Researcher: The target is a bacterial phage protein: MNRRLLLYKKFIDGLIKYRESIEVKWVRSNRYPDTKENKKINILLNSLTYEQKEIIAEMLQKARIDGIHDTLAYMDEMSDLKSFTLSQYGKIYPMNIFESMHFDFICRYEGDSWPDE

The starting nanobody, numbered sequentially like the target, is: QVQLVESGGGVVQAGGSLRLSCAASGSISSINMLAWYRQAPGNVRRLVAAIFNRSGRTNYEDSVRGRFTISRDNAENTVSLQMNSLKPEDTAIYYCNVKNTGFRLSEYWNSWGQGTQVTVSS

Predicted starting complex, target first:
Amino acid sequence: MNRRLLLYKKFIDGLIKYRESIEVKWVRSNRYPDTKENKKINILLNSLTYEQKEIIAEMLQKARIDGIHDTLAYMDEMSDLKSFTLSQYGKIYPMNIFESMHFDFICRYEGDSWPDE
Amino acid sequence: QVQLVESGGGVVQAGGSLRLSCAASGSISSINMLAWYRQAPGNVRRLVAAIFNRSGRTNYEDSVRGRFTISRDNAENTVSLQMNSLKPEDTAIYYCNVKNTGFRLSEYWNSWGQGTQVTVSS
């Protein structure tokens, strides 16, 4: 249990490292990569105020977190129903030790410490 | 979503005790997490204590472990924090918090009380 639990915590905390969207940085810097596909985006960004770009950046950041959360919630649902498991190095994650992957992720994203074992 | 109201804050001498109470406007029996946070001047709000519904586990900040006890009363829809052996470092605004979720983040909700001041004098 302790090795499996350590791997689980590292998995959730690893997802926290991916919380930032690169598009948020591009919106704030007024510069998506100069490609044909991004031309309309860069034209729009050049026409927006700082406040408008901050709003878009916040929407993109929220969409990123929603995507991670809902993916984990889907995996939690599949695990609760049946024979879906996640494992690393042959160690199955102990999915029911705390609340759930999607809830644990949000708590960690918000800065809460891991619960006592 | 429930509304939360804290009570029990105040001024106390070091070594003393206080009991904070948090009344919820509705049932707390199935809520994922019941918690107390605190915020000292110039600092971020930090988790002090939590009860996790699914596991039944509690979590305490290291500096309060053994001195503070979080508890719940599902019949009265209250969350309490018993604070013993208080230190000047415990001076902060204390906030009651509950967090709940479903399978979509749109079903996640996070409710905060308005806070109650605890001041520990030496």

Modeller: All structures and binding effects here are a model's presumably reasonable guesses, not measurements.

Researcher: In CDR3, the binder's Gly102 makes a backbone hydrogen bond to target His102. Does Gly102Pro raise binding?

Modeller: It doesn't; predicted binding falls, and no reliable pose emerges. Proline lacks a backbone NH and restricts the loop, and either could matter.

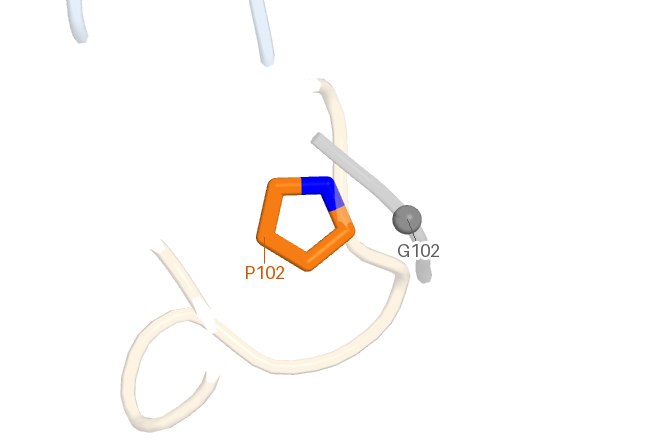
Gly102Pro, with no target residue near enough to draw; close-ups show old side chains gray, new ones orange and target residues blue. Each close-up shows one of several predicted models, with close polar atoms joined by dashes; the text counts only contacts that most of the models share.

Researcher: CDR1's Asn32 touches target Glu99 and Phe103. CDR3's Leu105 lies against target Ile65, Asp66, His69 and Ile106, its backbone bonding to His69 and Asp70. Does Asn32Pro + Leu105Pro gain or lose affinity?

Modeller: It loses predicted affinity, and its placement is uncertain. Proline may disrupt those backbone bonds, but either substitution could be responsible.

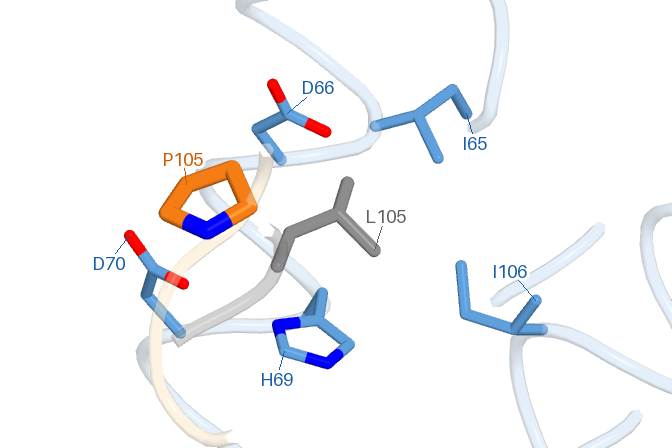
Leu105Pro beside target Ile65, Asp66, His69, Asp70 and Ile106.

Researcher: CDR3's Thr101 rests on target Phe103. How would you characterise Thr101Arg?

Modeller: Impaired binding is predicted, with no dependable pose. Arginine may be hard to accommodate here, though no contacts confirm that.

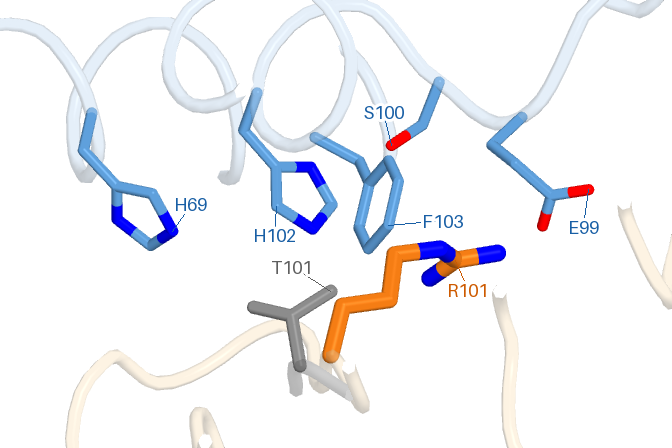
Thr101Arg near target His69, Ser100, His102 and Phe103.

Researcher: CDR2's Phe52 contacts target Phe103 and Pro115. Can Phe52Tyr out-bind the starting design?

Modeller: Yes, in the prediction, so it carries forward. Tyrosine sits against target Glu99 and Pro115. Binder Leu47 reaches target Asp112, while binder Arg54 trades its salt bridge with target Asp80 for backbone bonds at Asn96 and Phe98. A ring with a polar tip may suit this partly charged surface.

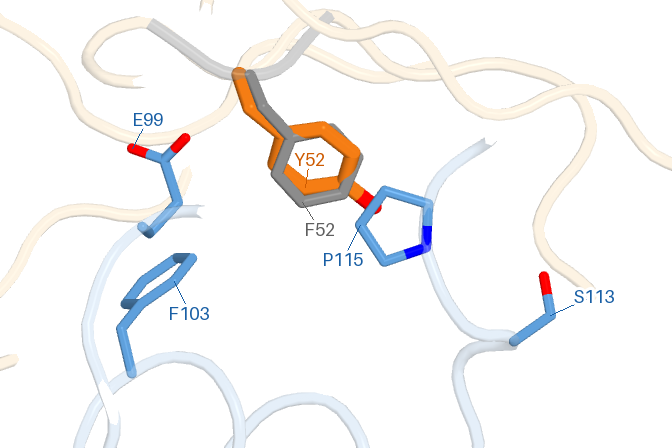
Phe52Tyr among target Glu99, Phe103, Ser113 and Pro115.

Researcher: In CDR2, Arg54 bonds to the target backbone at Asn96, Phe98 and Glu99, while Asn59 bonds to target Ser113 and Trp114. Is Arg54Gln + Asn59Leu an improvement or a regression?

Modeller: A predicted regression. Glutamine retains only target Glu99, and leucine touches Ser113, Trp114 and Pro115 without hydrogen bonding. Lost polar contacts at either position could explain it.

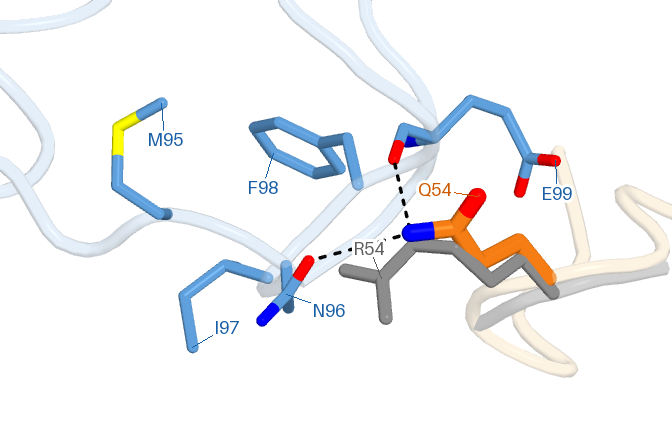
Arg54Gln along the target loop from Met95 to Glu99.

Researcher: Binder Tyr52 lies against target Glu99 and Pro115, and its neighbour Asn53 only grazes that glutamate. Does Tyr52Phe + Asn53Ser raise binding?

Modeller: It doesn't; modelled binding drops. Serine is similarly peripheral, while binder Leu47 loses target Asp112 and binder Arg54 returns to target Asp80. This fits a preference for tyrosine, although serine's share is unknown.

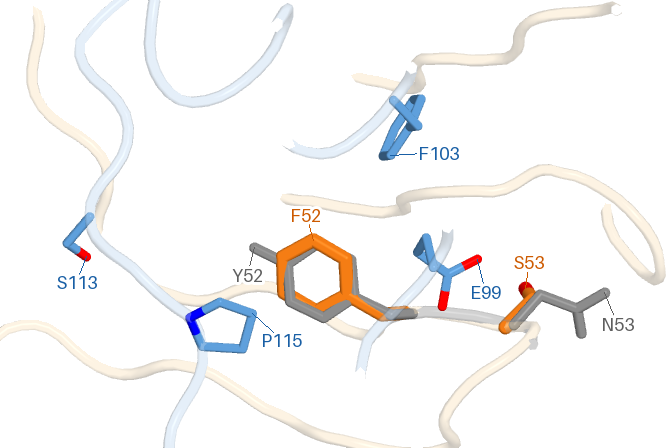
Tyr52Phe + Asn53Ser near target Glu99, Phe103, Ser113 and Pro115.

Researcher: Binder Asn59 bonds to target Ser113 and Trp114 and touches Pro115. Does Asn59Tyr gain or lose affinity?

Modeller: It gains predicted affinity and joins the best design so far. Tyrosine both hydrogen-bonds to target Ser113 and rests against it. That combination may help, but binder Arg54 and Arg57 lose bonds to the target backbone, so contacts don't fully explain the gain.

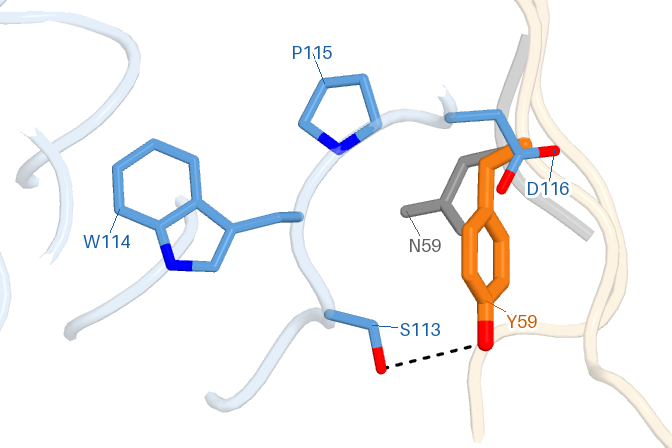
Asn59Tyr beside target Ser113, Trp114, Pro115 and Asp116.

Researcher: With binder Tyr59 now engaging target Ser113, what is the outcome of Tyr59Trp?

Modeller: Severely impaired binding is predicted. Tryptophan contacts target Phe98 and Pro115 instead, and framework residues Tyr37 and Leu47 lose target Asp112. The larger ring probably shifts the binder.

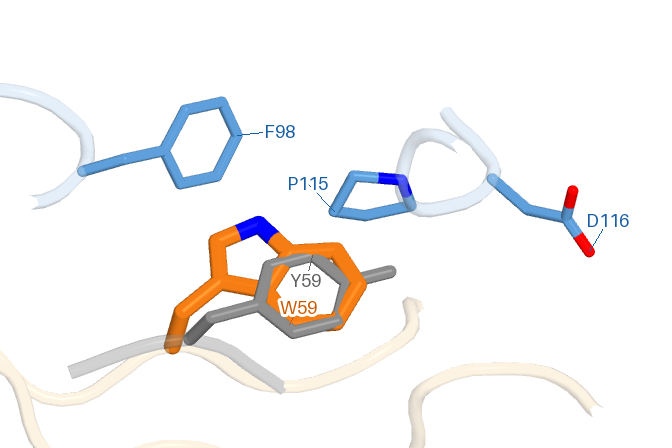
Tyr59Trp near target Phe98, Pro115 and Asp116, with the old binder laid onto the new pose.

Researcher: Binder Leu105 nestles against target Asp66, His69 and Ile106. Can Leu105Met out-bind the best design so far?

Modeller: No, the prediction is roughly a tie, so leucine stays. Methionine touches the same residues and keeps the backbone bond to target Asp70, though not to His69. Either flexible hydrophobic side chain seems adequate.

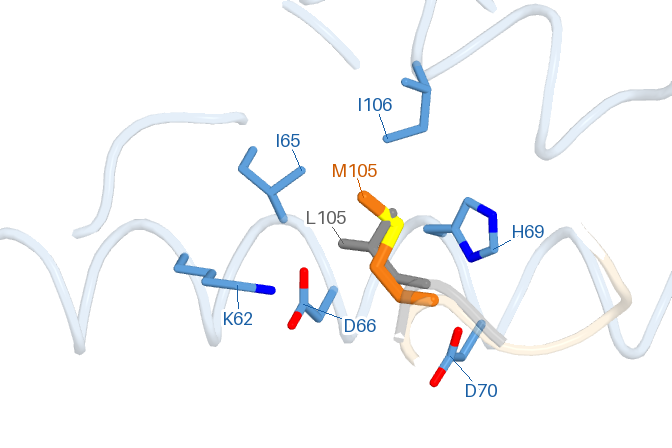
Leu105Met near target Asp66, His69, Asp70 and Ile106.

Researcher: The binder's own Phe103, in CDR3, touches target Ala73, Glu77 and His102. Is Phe103Leu an improvement or a regression?

Modeller: Neither; it is modelled on par, and phenylalanine remains. Leucine keeps only target Glu77, suggesting the ring's other contacts add little.

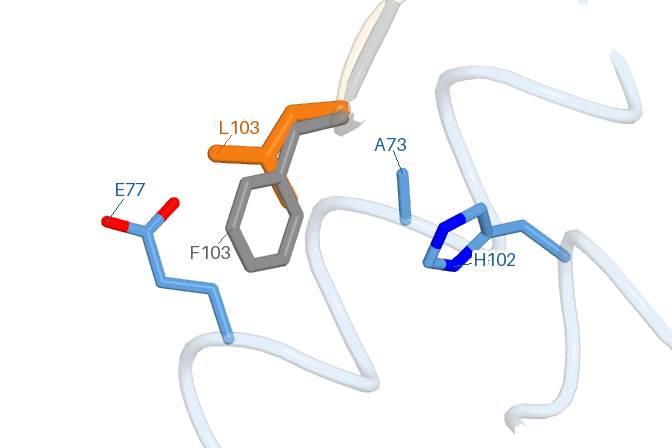
Phe103Leu beside target Ala73, Glu77 and His102.

Researcher: Back to binder Tyr52, against target Glu99 and Pro115. Does Tyr52Gln raise binding?

Modeller: It doesn't; predicted binding falls sharply. Glutamine touches the same residues, but binder Ser55 loses a hydrogen bond to target Glu99. Polarity without the ring appears insufficient.

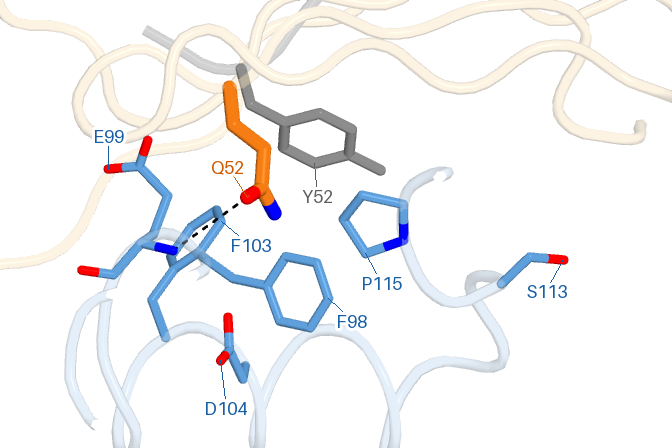
Tyr52Gln among target Phe98, Glu99, Phe103 and Pro115.

Researcher: CDR2's Ser55 touches target Phe98 and bonds to Glu99. CDR3's Lys99 rests on target Phe103 and forms salt bridges with Glu110 and Asp112. Does Ser55Asn + Lys99Ala gain or lose affinity?

Modeller: It loses computed affinity. Asparagine bonds to the target backbone at Asn96 and Ile97, while alanine keeps only target Phe103. The missing salt bridges are a plausible cause, though neither substitution is isolated.

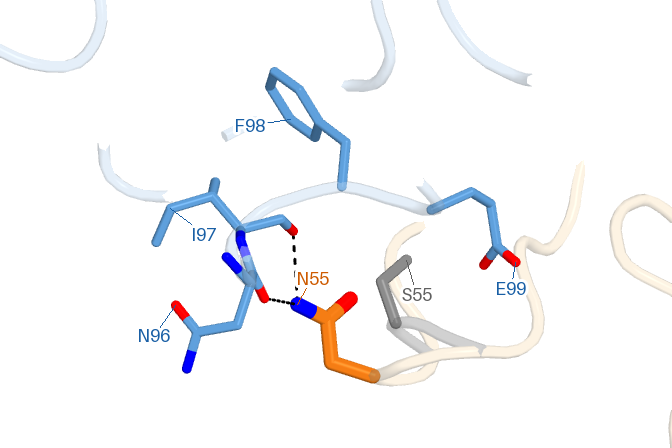
Ser55Asn beside target Asn96, Ile97, Phe98 and Glu99.

Researcher: Binder Tyr59 bonds to target Ser113, and binder Gly102 to target His102. How would you describe Tyr59Trp + Gly102Ala?

Modeller: Heavily impaired binding is expected. Tryptophan touches target Ser113, Pro115 and Asp116 without the hydrogen bond, and alanine merely brushes target His69 and His102. Tryptophan alone already fared badly, so alanine's effect is unclear.

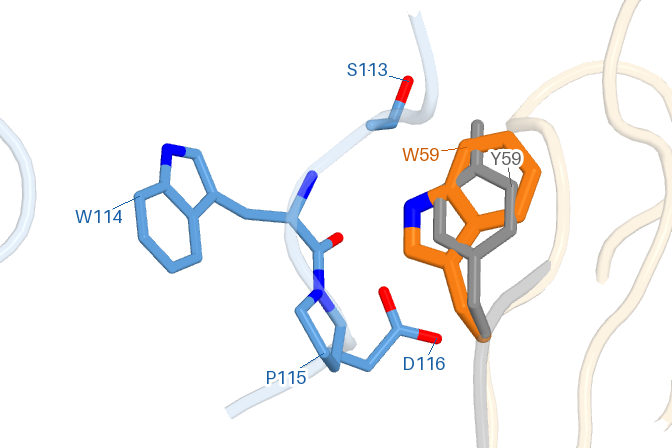
Tyr59Trp beside target Ser113, Trp114, Pro115 and Asp116.

Researcher: In CDR3, Thr101 rests on target Phe103, and Asn110 hardly reaches target Glu110. Can Thr101Glu + Asn110Lys out-bind the best design so far?

Modeller: Yes, it is predicted to, and both carry forward. Glutamate keeps target Phe103 and hydrogen-bonds to Ser100, while lysine forms a salt bridge with target Glu110. Binder Tyr108 also settles against target Phe103 and Glu110. Either new polar contact might drive the gain.

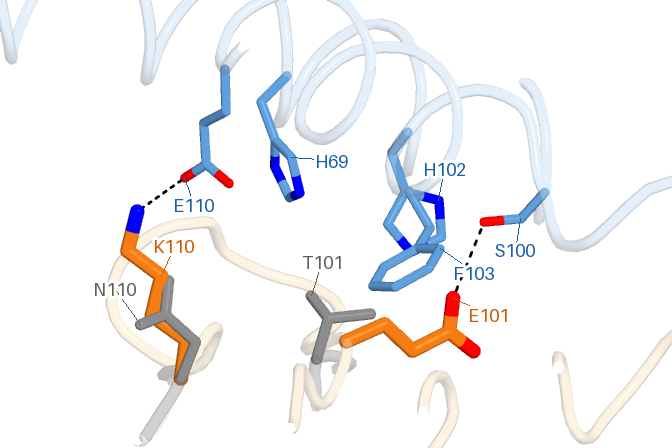
Thr101Glu + Asn110Lys with target His69, Ser100, His102, Phe103 and Glu110.

Researcher: Binder Ser55 still touches target Phe98 and bonds to Glu99. Is Ser55Lys an improvement or a regression?

Modeller: Neither; predicted binding is comparable, so serine stays. Lysine lies along target Asn96, Ile97 and Phe98, and binder Asn32 picks up a bond to target Glu99, perhaps compensating for those serine made.

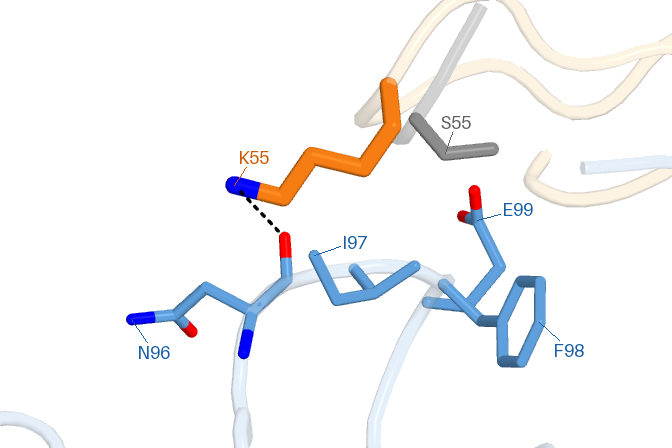
Ser55Lys along target Asn96, Ile97, Phe98 and Glu99.

Researcher: CDR2's Arg57 bonds to the target backbone at Ile97, Asp116 and Glu117, and lies against Phe98. Does Arg57Glu raise binding?

Modeller: It doesn't; predicted binding drops steeply, leaving no trustworthy pose. Glutamate cannot donate those hydrogen bonds and is probably repelled by the target's acidic tail.

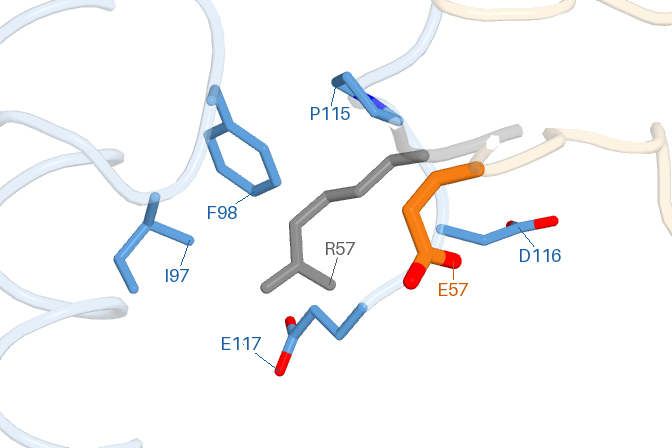
Arg57Glu near target Ile97, Phe98, Asp116 and Glu117, with the variant laid onto the earlier pose.

Researcher: Which design is best overall?

Modeller: The one carrying Phe52Tyr + Asn59Tyr + Thr101Glu + Asn110Lys. It is predicted to bind far better than the start, with moderate confidence in the interface: QVQLVESGGGVVQAGGSLRLSCAASGSISSINMLAWYRQAPGNVRRLVAAIYNRSGRTYYEDSVRGRFTISRDNAENTVSLQMNSLKPEDTAIYYCNVKNEGFRLSEYWKSWGQGTQVTVSS

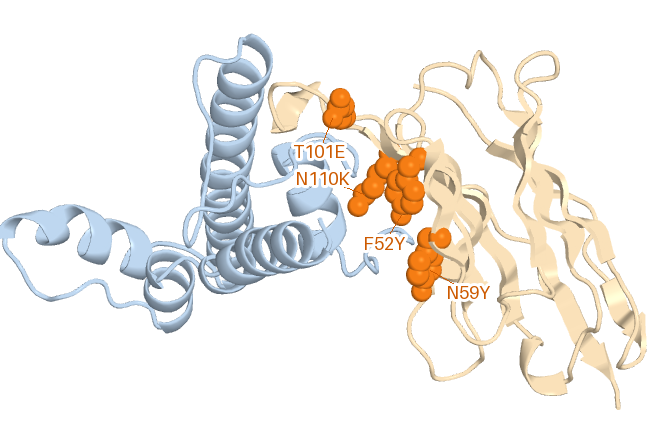
The final complex, target pale blue and binder pale orange, with changed side chains as orange spheres.

Researcher: What does this target want from a binder?

Modeller: The predictions favor tyrosines at binder positions 52 and 59, against target Glu99, Pro115 and Ser113. They also favor positive charge facing the acidic end of the target: Arg57 by Asp116 and Glu117, and probably Lys99 and Lys110 by Glu110. Binder Glu101, beside target Ser100 and Phe103, is supported only together with Lys110, and Arg54's backbone bonding looks worth keeping.

Binder position 105 takes leucine or methionine against the target helices, 103 takes phenylalanine or leucine, and 55 takes serine or lysine. The predictions argue against glutamine at 52, glutamate at 57, tryptophan at 59, arginine at 101, and proline where CDR3's backbone bonds to the target, at 102 and possibly 105.